The target was a DUF6894 family protein from Acetobacteraceae, possibly a single domain of it: MPKYFFHVHDGRSPPDHRGTDFPDLLAARVEAARYGGELLQAHAQTFWNDDEWTIEVTNETGLTLFTLIFMATDAPTLQYRAPTPPRP

The starting binder was a nanobody of 119 residues: QVQLQESGGGLVQAGGSLRLSCAASGSIGKILRTGWYRQAPGKLRELVAAIFSSGTTGYADSVKGRFTISRDNAKNTVYLQMNSLKAEDTAVYYCNAEIARDGILYDYWGQGTQVTVSS

The two are predicted to dock like this:
């Protein structure tokens, strides 16, 4: 059964060295979405302190299969009136 | 500042059953994933079973159908029910938890519990 690795790239998390078996890519995608949603919920108060963070999902050889990207961008009205820096 | 305490290991005859427990205590934030690993002498540590906070489970092929991972969220405890044990299941079993706290993702390990299967 294929093994999938969920790497959180937030500037402070270590790589996922444990991996989890899933029957196929669809199952891994669904769980990555759930995992990312729960991580976002747990860090909702600090989310706006960081630029962006990602979850990179790889196979056991380190090949990237897909990436979830979490970021927010203020509307131009807030950028012109409240000088919030754009996120990268 | 999370401690993982394994229990339930021991000596059992082939074909028997054991149930391992892993209790988490301390400054527990959000547990995202919990799992069991094992390491036999002279071998690399391998994943046995994992459970995500969603309840989704995954198993190594060598234990599928014989082992069941489950969780009691009220007790912050994860269980590994091991049925139809074989000599090749002899190993030290380690509990692992991936925990999100204060914007940081932490990886915690227990000290391990010995499982010995005699034929």
């Amino acid at each position: 059964m294929p093994k999938y690795f969920f790497h959180v790239h937030d500037g402070r998390s270590p790589p996922d060295h444990r991996g989890t078996d899933f029957p196929d890519l669809l199952a891994a995608r669904v769980e990555a979405a759930r995992y990312g949603g729960e991580l976002l919920q747990a860090h909702a108060q600090t989310f706006w302190n960081d630029d962006e963070w990602t979850i990179e999902v790889t196979n056991e050889t380190g090949l990237t299969l897909f990436t979830l990207i979490f970021m927010a961008t203020d509307a131009p009205t807030l950028q012109y009136r409240a000088p919030t820096p754009p996120r990268p | 500042q999370v401690q993982l305490q394994e229990s339930g290991g021991g000596l059992v005859q082939a074909g028997g059953s054991l149930r391992l427990s892993c209790a988490a205590s301390g400054s527990i934030g959000k547990i995202l994933r919990t799992g069991w690993y094992r390491q036999a002498p002279g071998k690399l540590r391998e994943l046995v079973a994992a459970i995500f906070s969603s309840g989704t489970t995954g198993y190594a092929d060598s234990v599928k159908g014989r082992f069941t991972i489950s969780r009691d969220n009220a007790k912050n405890t994860v269980y590994l029910q091991m049925n139809s044990l074989k000599a090749e299941d002899t190993a030290v079993y380690y509990c692992n938890a991936e925990i999100a706290r204060d914007g940081i993702l932490y990886d915690y390990w227990g000290q391990g519990t010995q499982v010995t299967v005699s034929s």

Numbering runs sequentially along each chain and follows no antibody scheme. Every structure and every effect on binding came from a computed assessment of the interface, and none was measured.

The site combined a helical face of the target, from Glu31 to His43, with the strand residues Phe6 and Val8 and nearby loops. The binder's CDR2 set Phe52 among target Phe6, Thr20, Phe22, Glu31 and Tyr35, while CDR1 laid Leu32 against the helix. From CDR3, Glu98 and Asp107 formed salt bridges with target Arg18. Each variant was made from the best design so far, called the reference, and compared with it.

The first variant, R33Y in CDR1 with G103S in CDR3, was predicted to be very harmful. Binder Arg33 had formed a salt bridge with target Asp16 and rested against Arg18 despite their like charges, while binder Gly103 only grazed the site. Tyrosine could not supply that salt bridge, a plausible cost, but the variant had no reliable binding pose in which to check it.

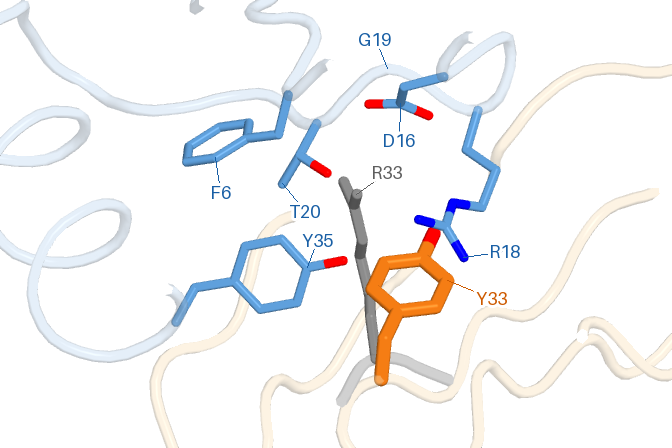
R33Y near target Asp16, Arg18 and Thr20, with the old side chain in gray, the new one in orange and target residues in blue. Only one of the repeated predictions is pictured each time, with dashes for its possible hydrogen bonds; the text counts only contacts that most of the models share.

Combining F52L and T56V in CDR2 with N96T in CDR3 was also predicted to do great harm, and left the pose uncertain. Leucine offered less surface than Phe52 to the target's aromatic cluster. Valine lacked the hydroxyl of Thr56, which had hydrogen-bonded to target Glu31, and binder Asn96 had bonded to target Arg18. Any of these changes could have mattered.

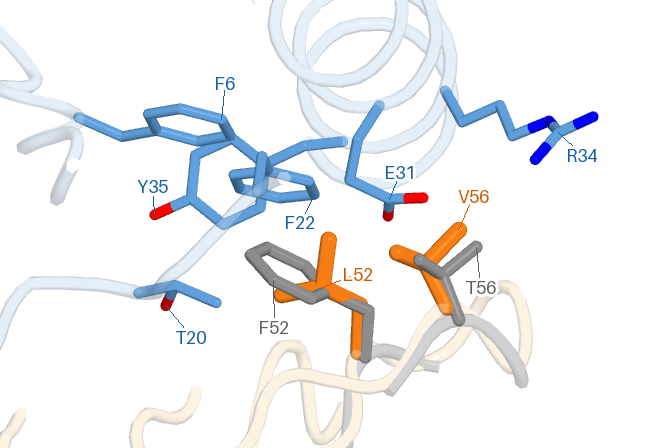
F52L and T56V, overlaid on the reference pose, near target Phe22, Glu31 and Tyr35.

F52N, E98D and L105Q together were predicted to be severely harmful. Polar amides replaced both Phe52 and Leu105, a CDR3 residue that had leaned on target Val8 and Ser13. Aspartate kept the charge of binder Glu98 but may have fallen short of its target partners, Arg18 and Tyr35. No dependable pose emerged to separate these possibilities.

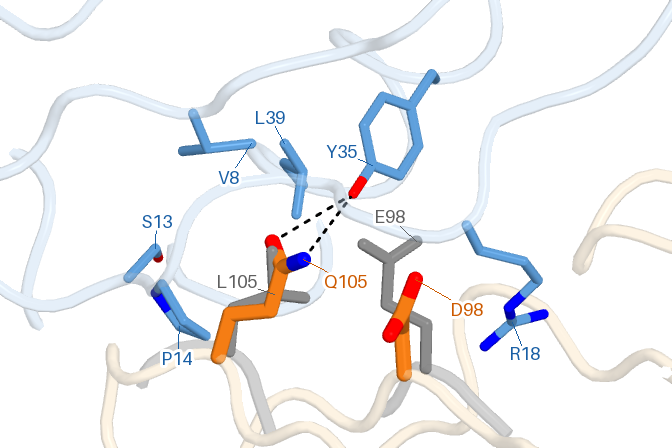
L105Q and E98D with target Val8, Ser13, Arg18 and Tyr35.

The CDR3 pair I104T and D107E was predicted to be helpful. Binder Ile104 had scarcely reached the target, whereas Thr104 made a backbone hydrogen bond with target His43. Glu107 kept the salt bridge to target Arg18 and now also packed against it, probably thanks to its extra methylene. Elsewhere, binder Ser54 settled against target Arg34. Their separate contributions were unknown, and both substitutions entered the reference.

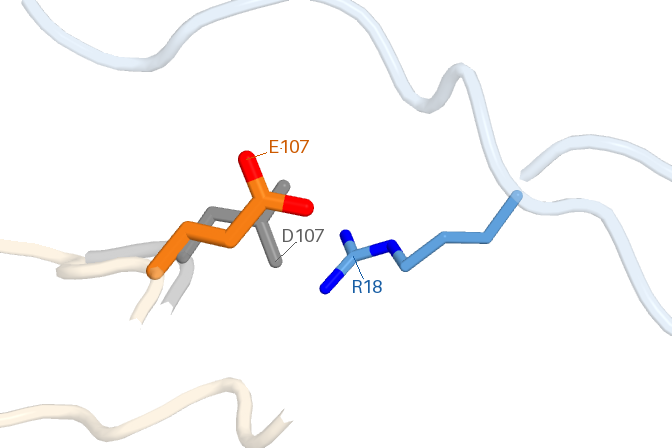
D107E beside target Arg18.

Substantial harm was predicted for S54D in CDR2 with L105E. Binder Ser54 had hydrogen-bonded to target Glu31, so aspartate would have put one acid beside another. Glu105 would have brought a charge to where leucine lay against target Val8. Both explanations remained inferences, since the complex could not be modelled with confidence.

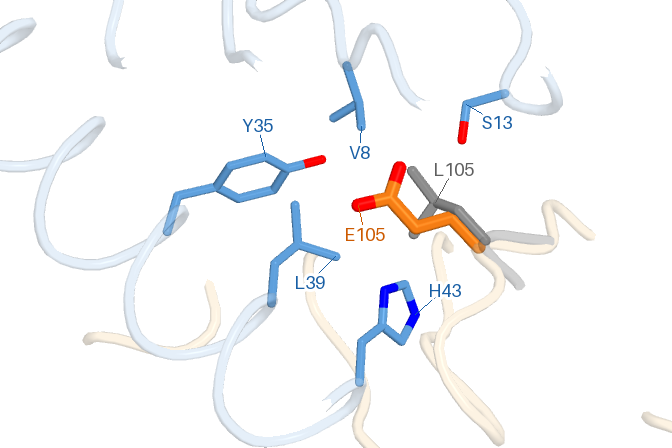
L105E, overlaid on the reference pose, near target Val8, Ser13 and Leu39.

A variant carrying F52L and G103F was predicted to be very harmful and had no settled pose. It removed the ring from the target's aromatic cluster and added one to CDR3, where Gly103 now made a backbone hydrogen bond with target Arg12. Glycine allows backbone angles that other residues resist, so phenylalanine may have distorted the loop.

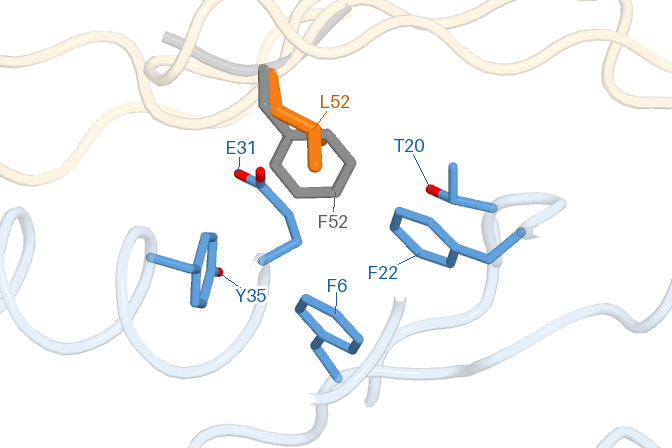
F52L, placed on the reference pose, among target Phe6, Phe22 and Tyr35.

F52H with G103V likewise came out as highly harmful in the prediction. Histidine kept a ring at binder position 52, but a smaller, more polar one that probably suited target Phe6 and Phe22 less well. Branched valine would have restricted the backbone at 103. No trustworthy new contacts could be read.

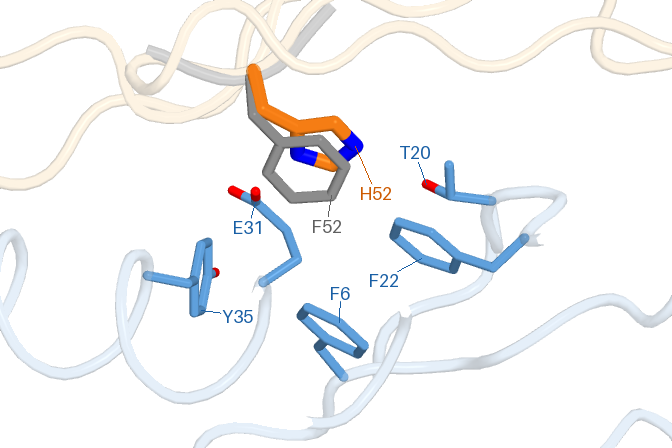
F52H, placed on the reference pose, among target Phe6, Phe22 and Tyr35.

Within CDR3, A100P plus G103K was predicted to be severely harmful. Binder Ala100 had only brushed target Leu39, Ala42 and His43, so there was little direct contact to lose. Proline may instead have reshaped the loop, while lysine would have put a positive charge near target Arg12. The pose became uncertain even with binder Phe52 intact.

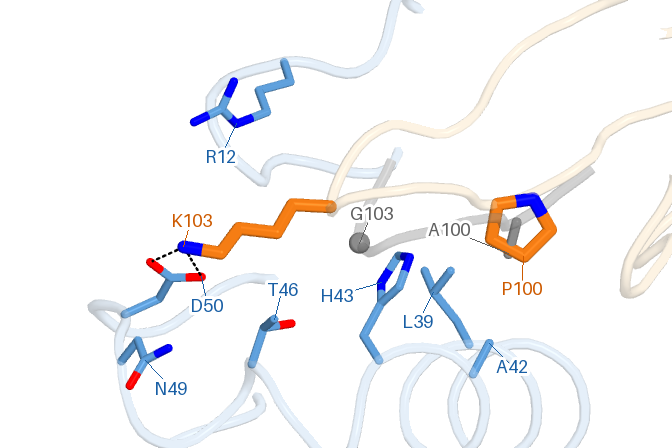
G103K and A100P with target Arg12, Leu39, Ala42 and His43.

The prediction for S54G and G58Y, both in CDR2, was again one of great harm. Glycine removed the hydroxyl of a serine that had contacted target Glu31 and Arg34. Binder Gly58 had lain just at the edge of target Thr20 and Asp21, where a tyrosine may not have had room. Without a reliable pose, neither cause could be singled out.

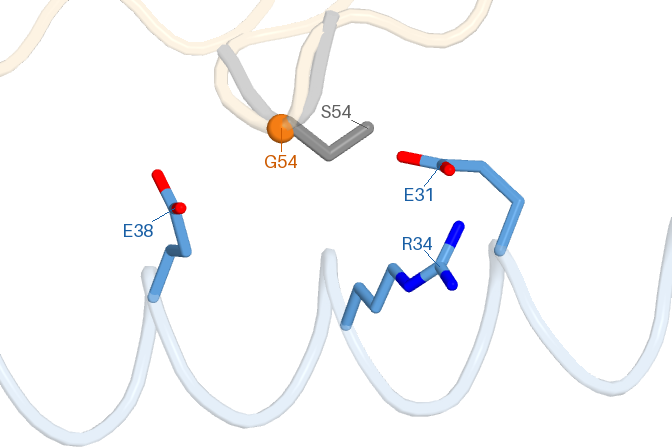
S54G, overlaid on the reference pose, near target Glu31, Arg34 and Glu38.

G103L together with E107Y was predicted to be very harmful, and no convincing complex resulted. Tyrosine removed the charge that had paired binder Glu107 with target Arg18. Leucine added bulk at 103 and may have disturbed the backbone bond to target Arg12.

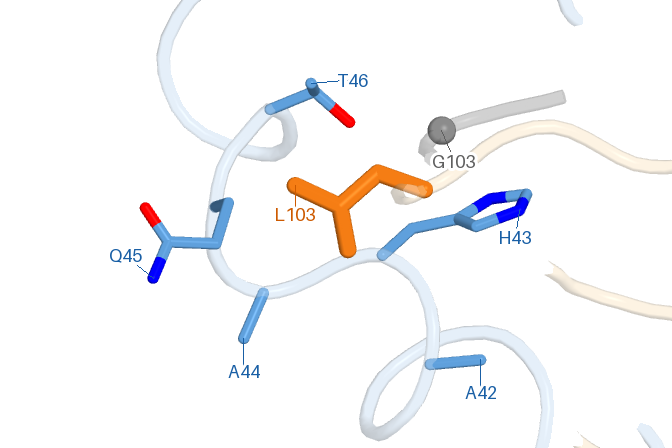
G103L, placed on the reference pose, near target Ala42, His43 and Thr46.

Severe harm was also predicted when F52L, G58W and G103E were combined. This variant shrank the side chain facing the target's aromatic cluster and put large residues in place of two binder glycines near the target surface. Lost packing, crowding or loop strain could each have accounted for its unresolved pose.

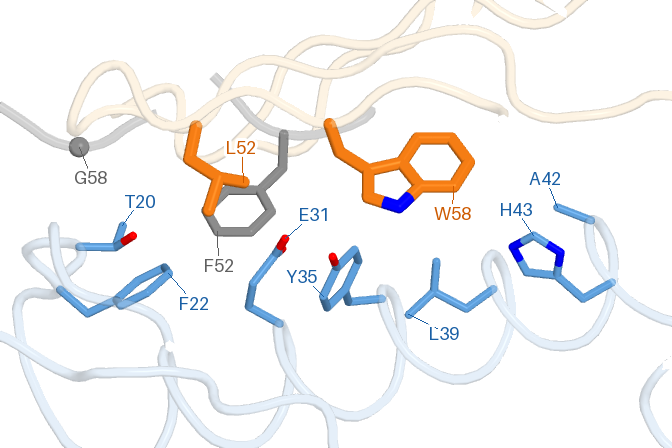
F52L and G58W with target Thr20, Phe22, Glu31 and Tyr35.

L32M in CDR1 and Y59H in CDR2 were jointly predicted to be helpful. Met32 lay against target Tyr35, Glu38 and Leu39, as leucine had, and its flexible chain may have fitted the helix more closely. His59 stayed marginal, near target Met1 and Asp21. The clearer gains were elsewhere: binder Leu47 met target Lys3, and both Thr104 and the Leu105 backbone hydrogen-bonded to target Ser13. Contacts at the substituted positions did not explain the result. Both substitutions were carried forward.

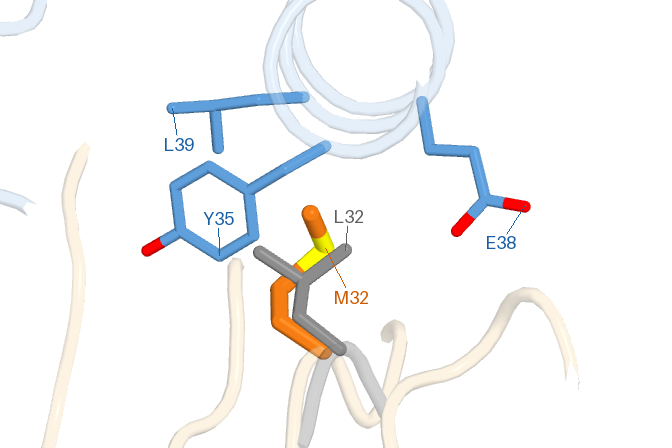
L32M against target Tyr35, Glu38 and Leu39.

I28V in CDR1 with R101G in CDR3 was predicted to be harmless, leaving binding about the same. Binder position 28 had no consistent target contact with either side chain. Arg101 had only skimmed target His43, and Gly101 made a backbone hydrogen bond to it, while binder Glu107 lost a bond to target His17. The gain and loss may have cancelled, and the reference was kept.

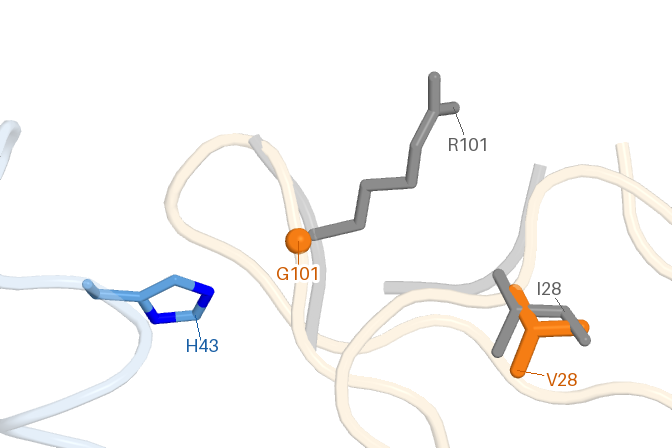
R101G and I28V, shown with target His43.

The CDR2 substitutions S53I and T56K were predicted to be very harmful. Binder Ser53 had hydrogen-bonded to target Glu38, and Thr56 to target Glu31 and Arg34. Their replacements offered only packing, Ile53 against Glu38 and Lys56 against target Phe22 and Glu31. Binder Lys30 gained a salt bridge with target Glu38 and hydrogen bonds to its backbone and to Gln41, but these apparently did not compensate.

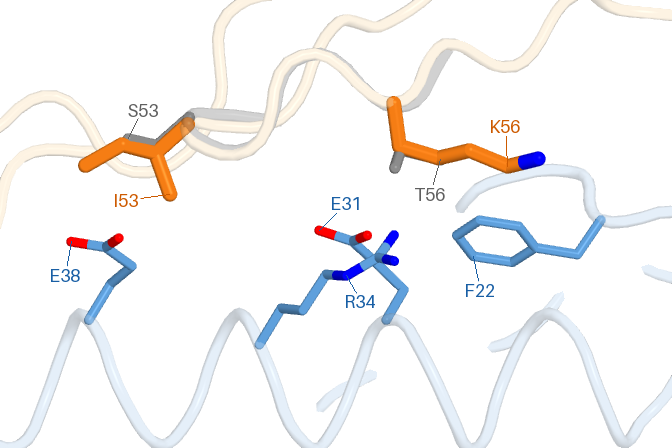
T56K and S53I with target Phe22, Glu31, Arg34 and Glu38.

A variant with S53K, G58S and A100T was predicted to be helpful and became the reference. Lys53 exchanged the hydrogen bond to target Glu38 for packing and brought a complementary charge. Ser58 reached the backbone of target Asp21 with a hydrogen bond that glycine had not made. Thr100 gave up alanine's packing against target His43 and made little contact.

Binder Lys30 again gained its links to target Glu38 and Gln41, while leaving Ala42. The contacts of binder Leu47 with target Lys3 and binder Gly103 with target Arg12 also disappeared. No single substitution could be credited. However, the Ser53 bond was lost here too, which suggested that the previous variant had suffered more from losing Thr56, or from isoleucine itself.

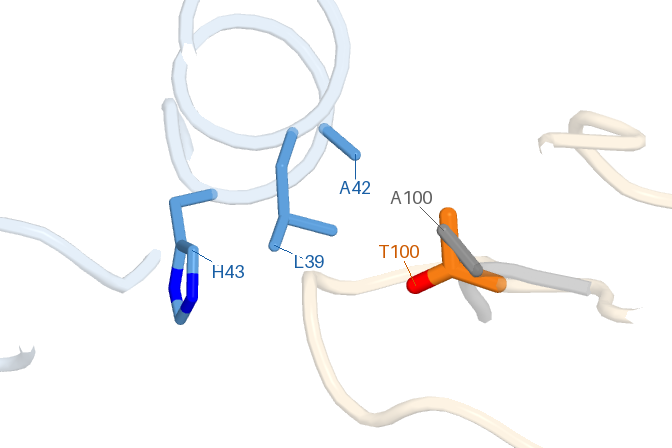
A100T near target Leu39, Ala42 and His43.

F52Y, D102L and E107Y were predicted to be highly harmful as a set, and gave no reliable pose. Tyrosine at 52 added a hydroxyl that the target's aromatic cluster may not have accommodated, and at 107 it again removed the charge facing target Arg18. Binder Asp102 in CDR3 had been peripheral, near target Ala42, His43 and Thr46, so its contacts offered little explanation.

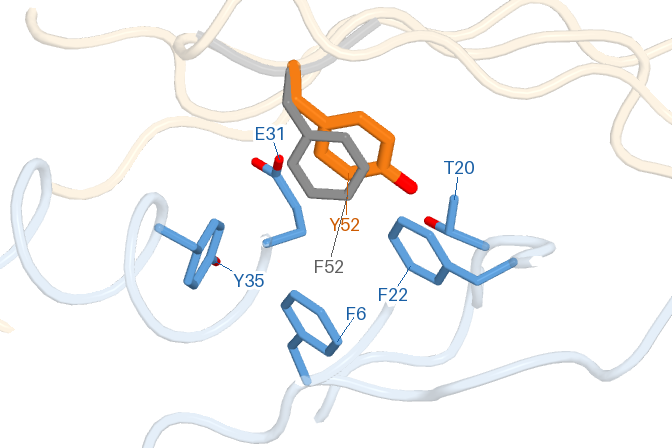
F52Y, overlaid on the reference pose, among target Phe6, Thr20, Phe22 and Tyr35.

For R33K with D102G, the predicted harm was large. Lys33 kept arginine's hydrogen bond to target Thr20 but lost the salt bridge to Asp16, while staying close to the positive Arg18. It therefore seemed to retain the repulsion without the offsetting attraction. Gly102 made no lasting contact and may have loosened CDR3, where Leu105 stopped packing against target Ser13. New contacts from binder Thr100 to target His43 and from binder Trp109 to target Arg18 were evidently not enough.

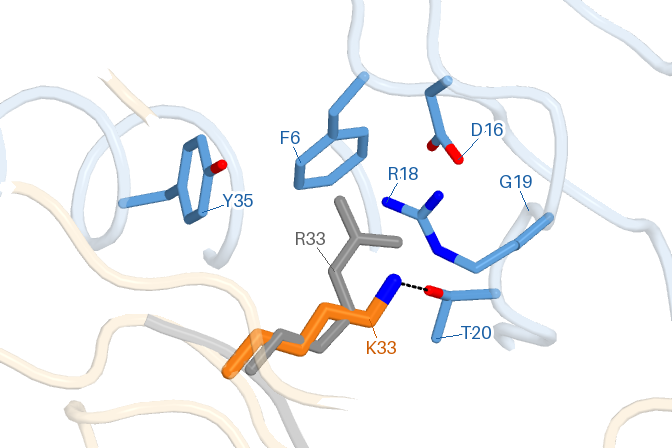
R33K with target Asp16, Arg18 and Thr20.

Pairing F52V with the reversion K53S was predicted to be severely harmful. Binder Lys53 had rested against target Glu38, but serine had served there in earlier references. Suspicion for the uncertain pose therefore fell mainly on valine, which was probably too short to span target Phe6, Phe22 and Tyr35.

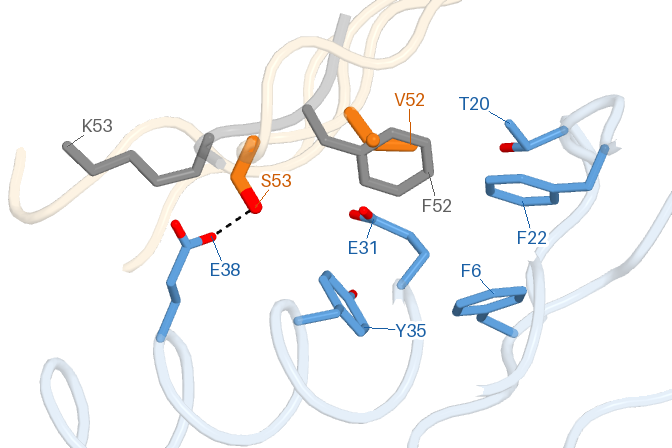
F52V and K53S with target Phe6, Phe22, Tyr35 and Glu38.

F52Q with the reversion H59Y was also predicted to be very harmful, with no dependable pose. Binder His59 had hardly engaged target Asp21, and tyrosine had been tolerated there before. The likelier cause was a flexible, polar glutamine replacing the ring in the target's aromatic cluster.

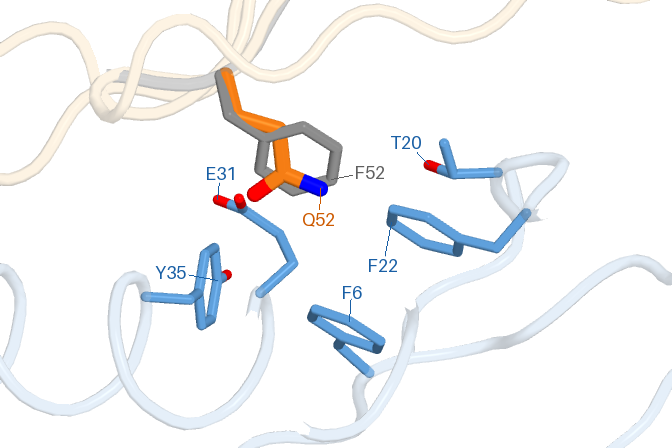
F52Q, placed on the reference pose, among target Phe6, Phe22 and Tyr35.

The best design carried L32M, S53K, G58S, Y59H, A100T, I104T and D107E. Its interface was modelled with confidence, and its predicted binding was far better than that of the starting nanobody.

Its sequence was: QVQLQESGGGLVQAGGSLRLSCAASGSIGKIMRTGWYRQAPGKLRELVAAIFKSGTTSHADSVKGRFTISRDNAKNTVYLQMNSLKAEDTAVYYCNAEITRDGTLYEYWGQGTQVTVSS

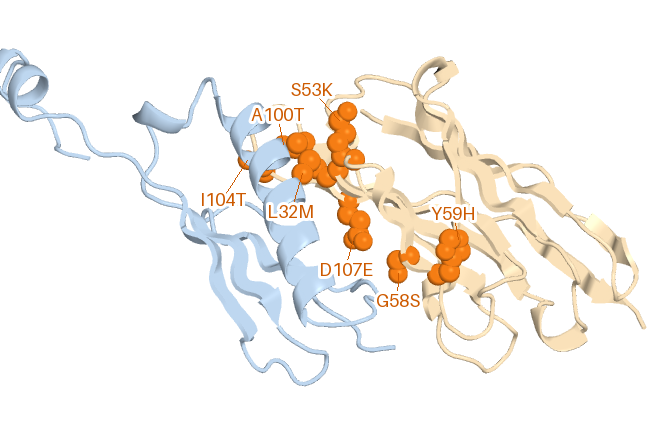
The whole final complex, with the target in pale blue, the binder in pale orange and the side chains that differ from the start as orange spheres.

Overall, the predictions favored a hydrophobic core of contacts surrounded by well-matched polar groups. Binder Phe52 covered the target's aromatic cluster, Met32 lay along the helix, and Leu105 met target Val8, Ser13 and Leu39. Target Arg18 was held by the binder's Glu98, Glu107 and framework Tyr37, while binder Arg33 paired with target Asp16. Small hydroxyl residues suited binder positions 54 and 56, facing target Glu31 and Arg34, as well as 58 beside Asp21 and 104 beside Arg12. Binder lysines at 30 and 53 complemented target Glu38.

The predictions disfavored every variant that replaced binder Phe52, Gly103, Arg33, Ser54 or Thr56, as well as those with a polar residue at 105, a bulky aromatic at 58 or tyrosine at 107. Because substitutions always came in groups, these patterns did not isolate individual effects, and the evidence was broadest for Phe52 and Gly103. The predicted gains came from keeping those residues and making mostly modest changes around them.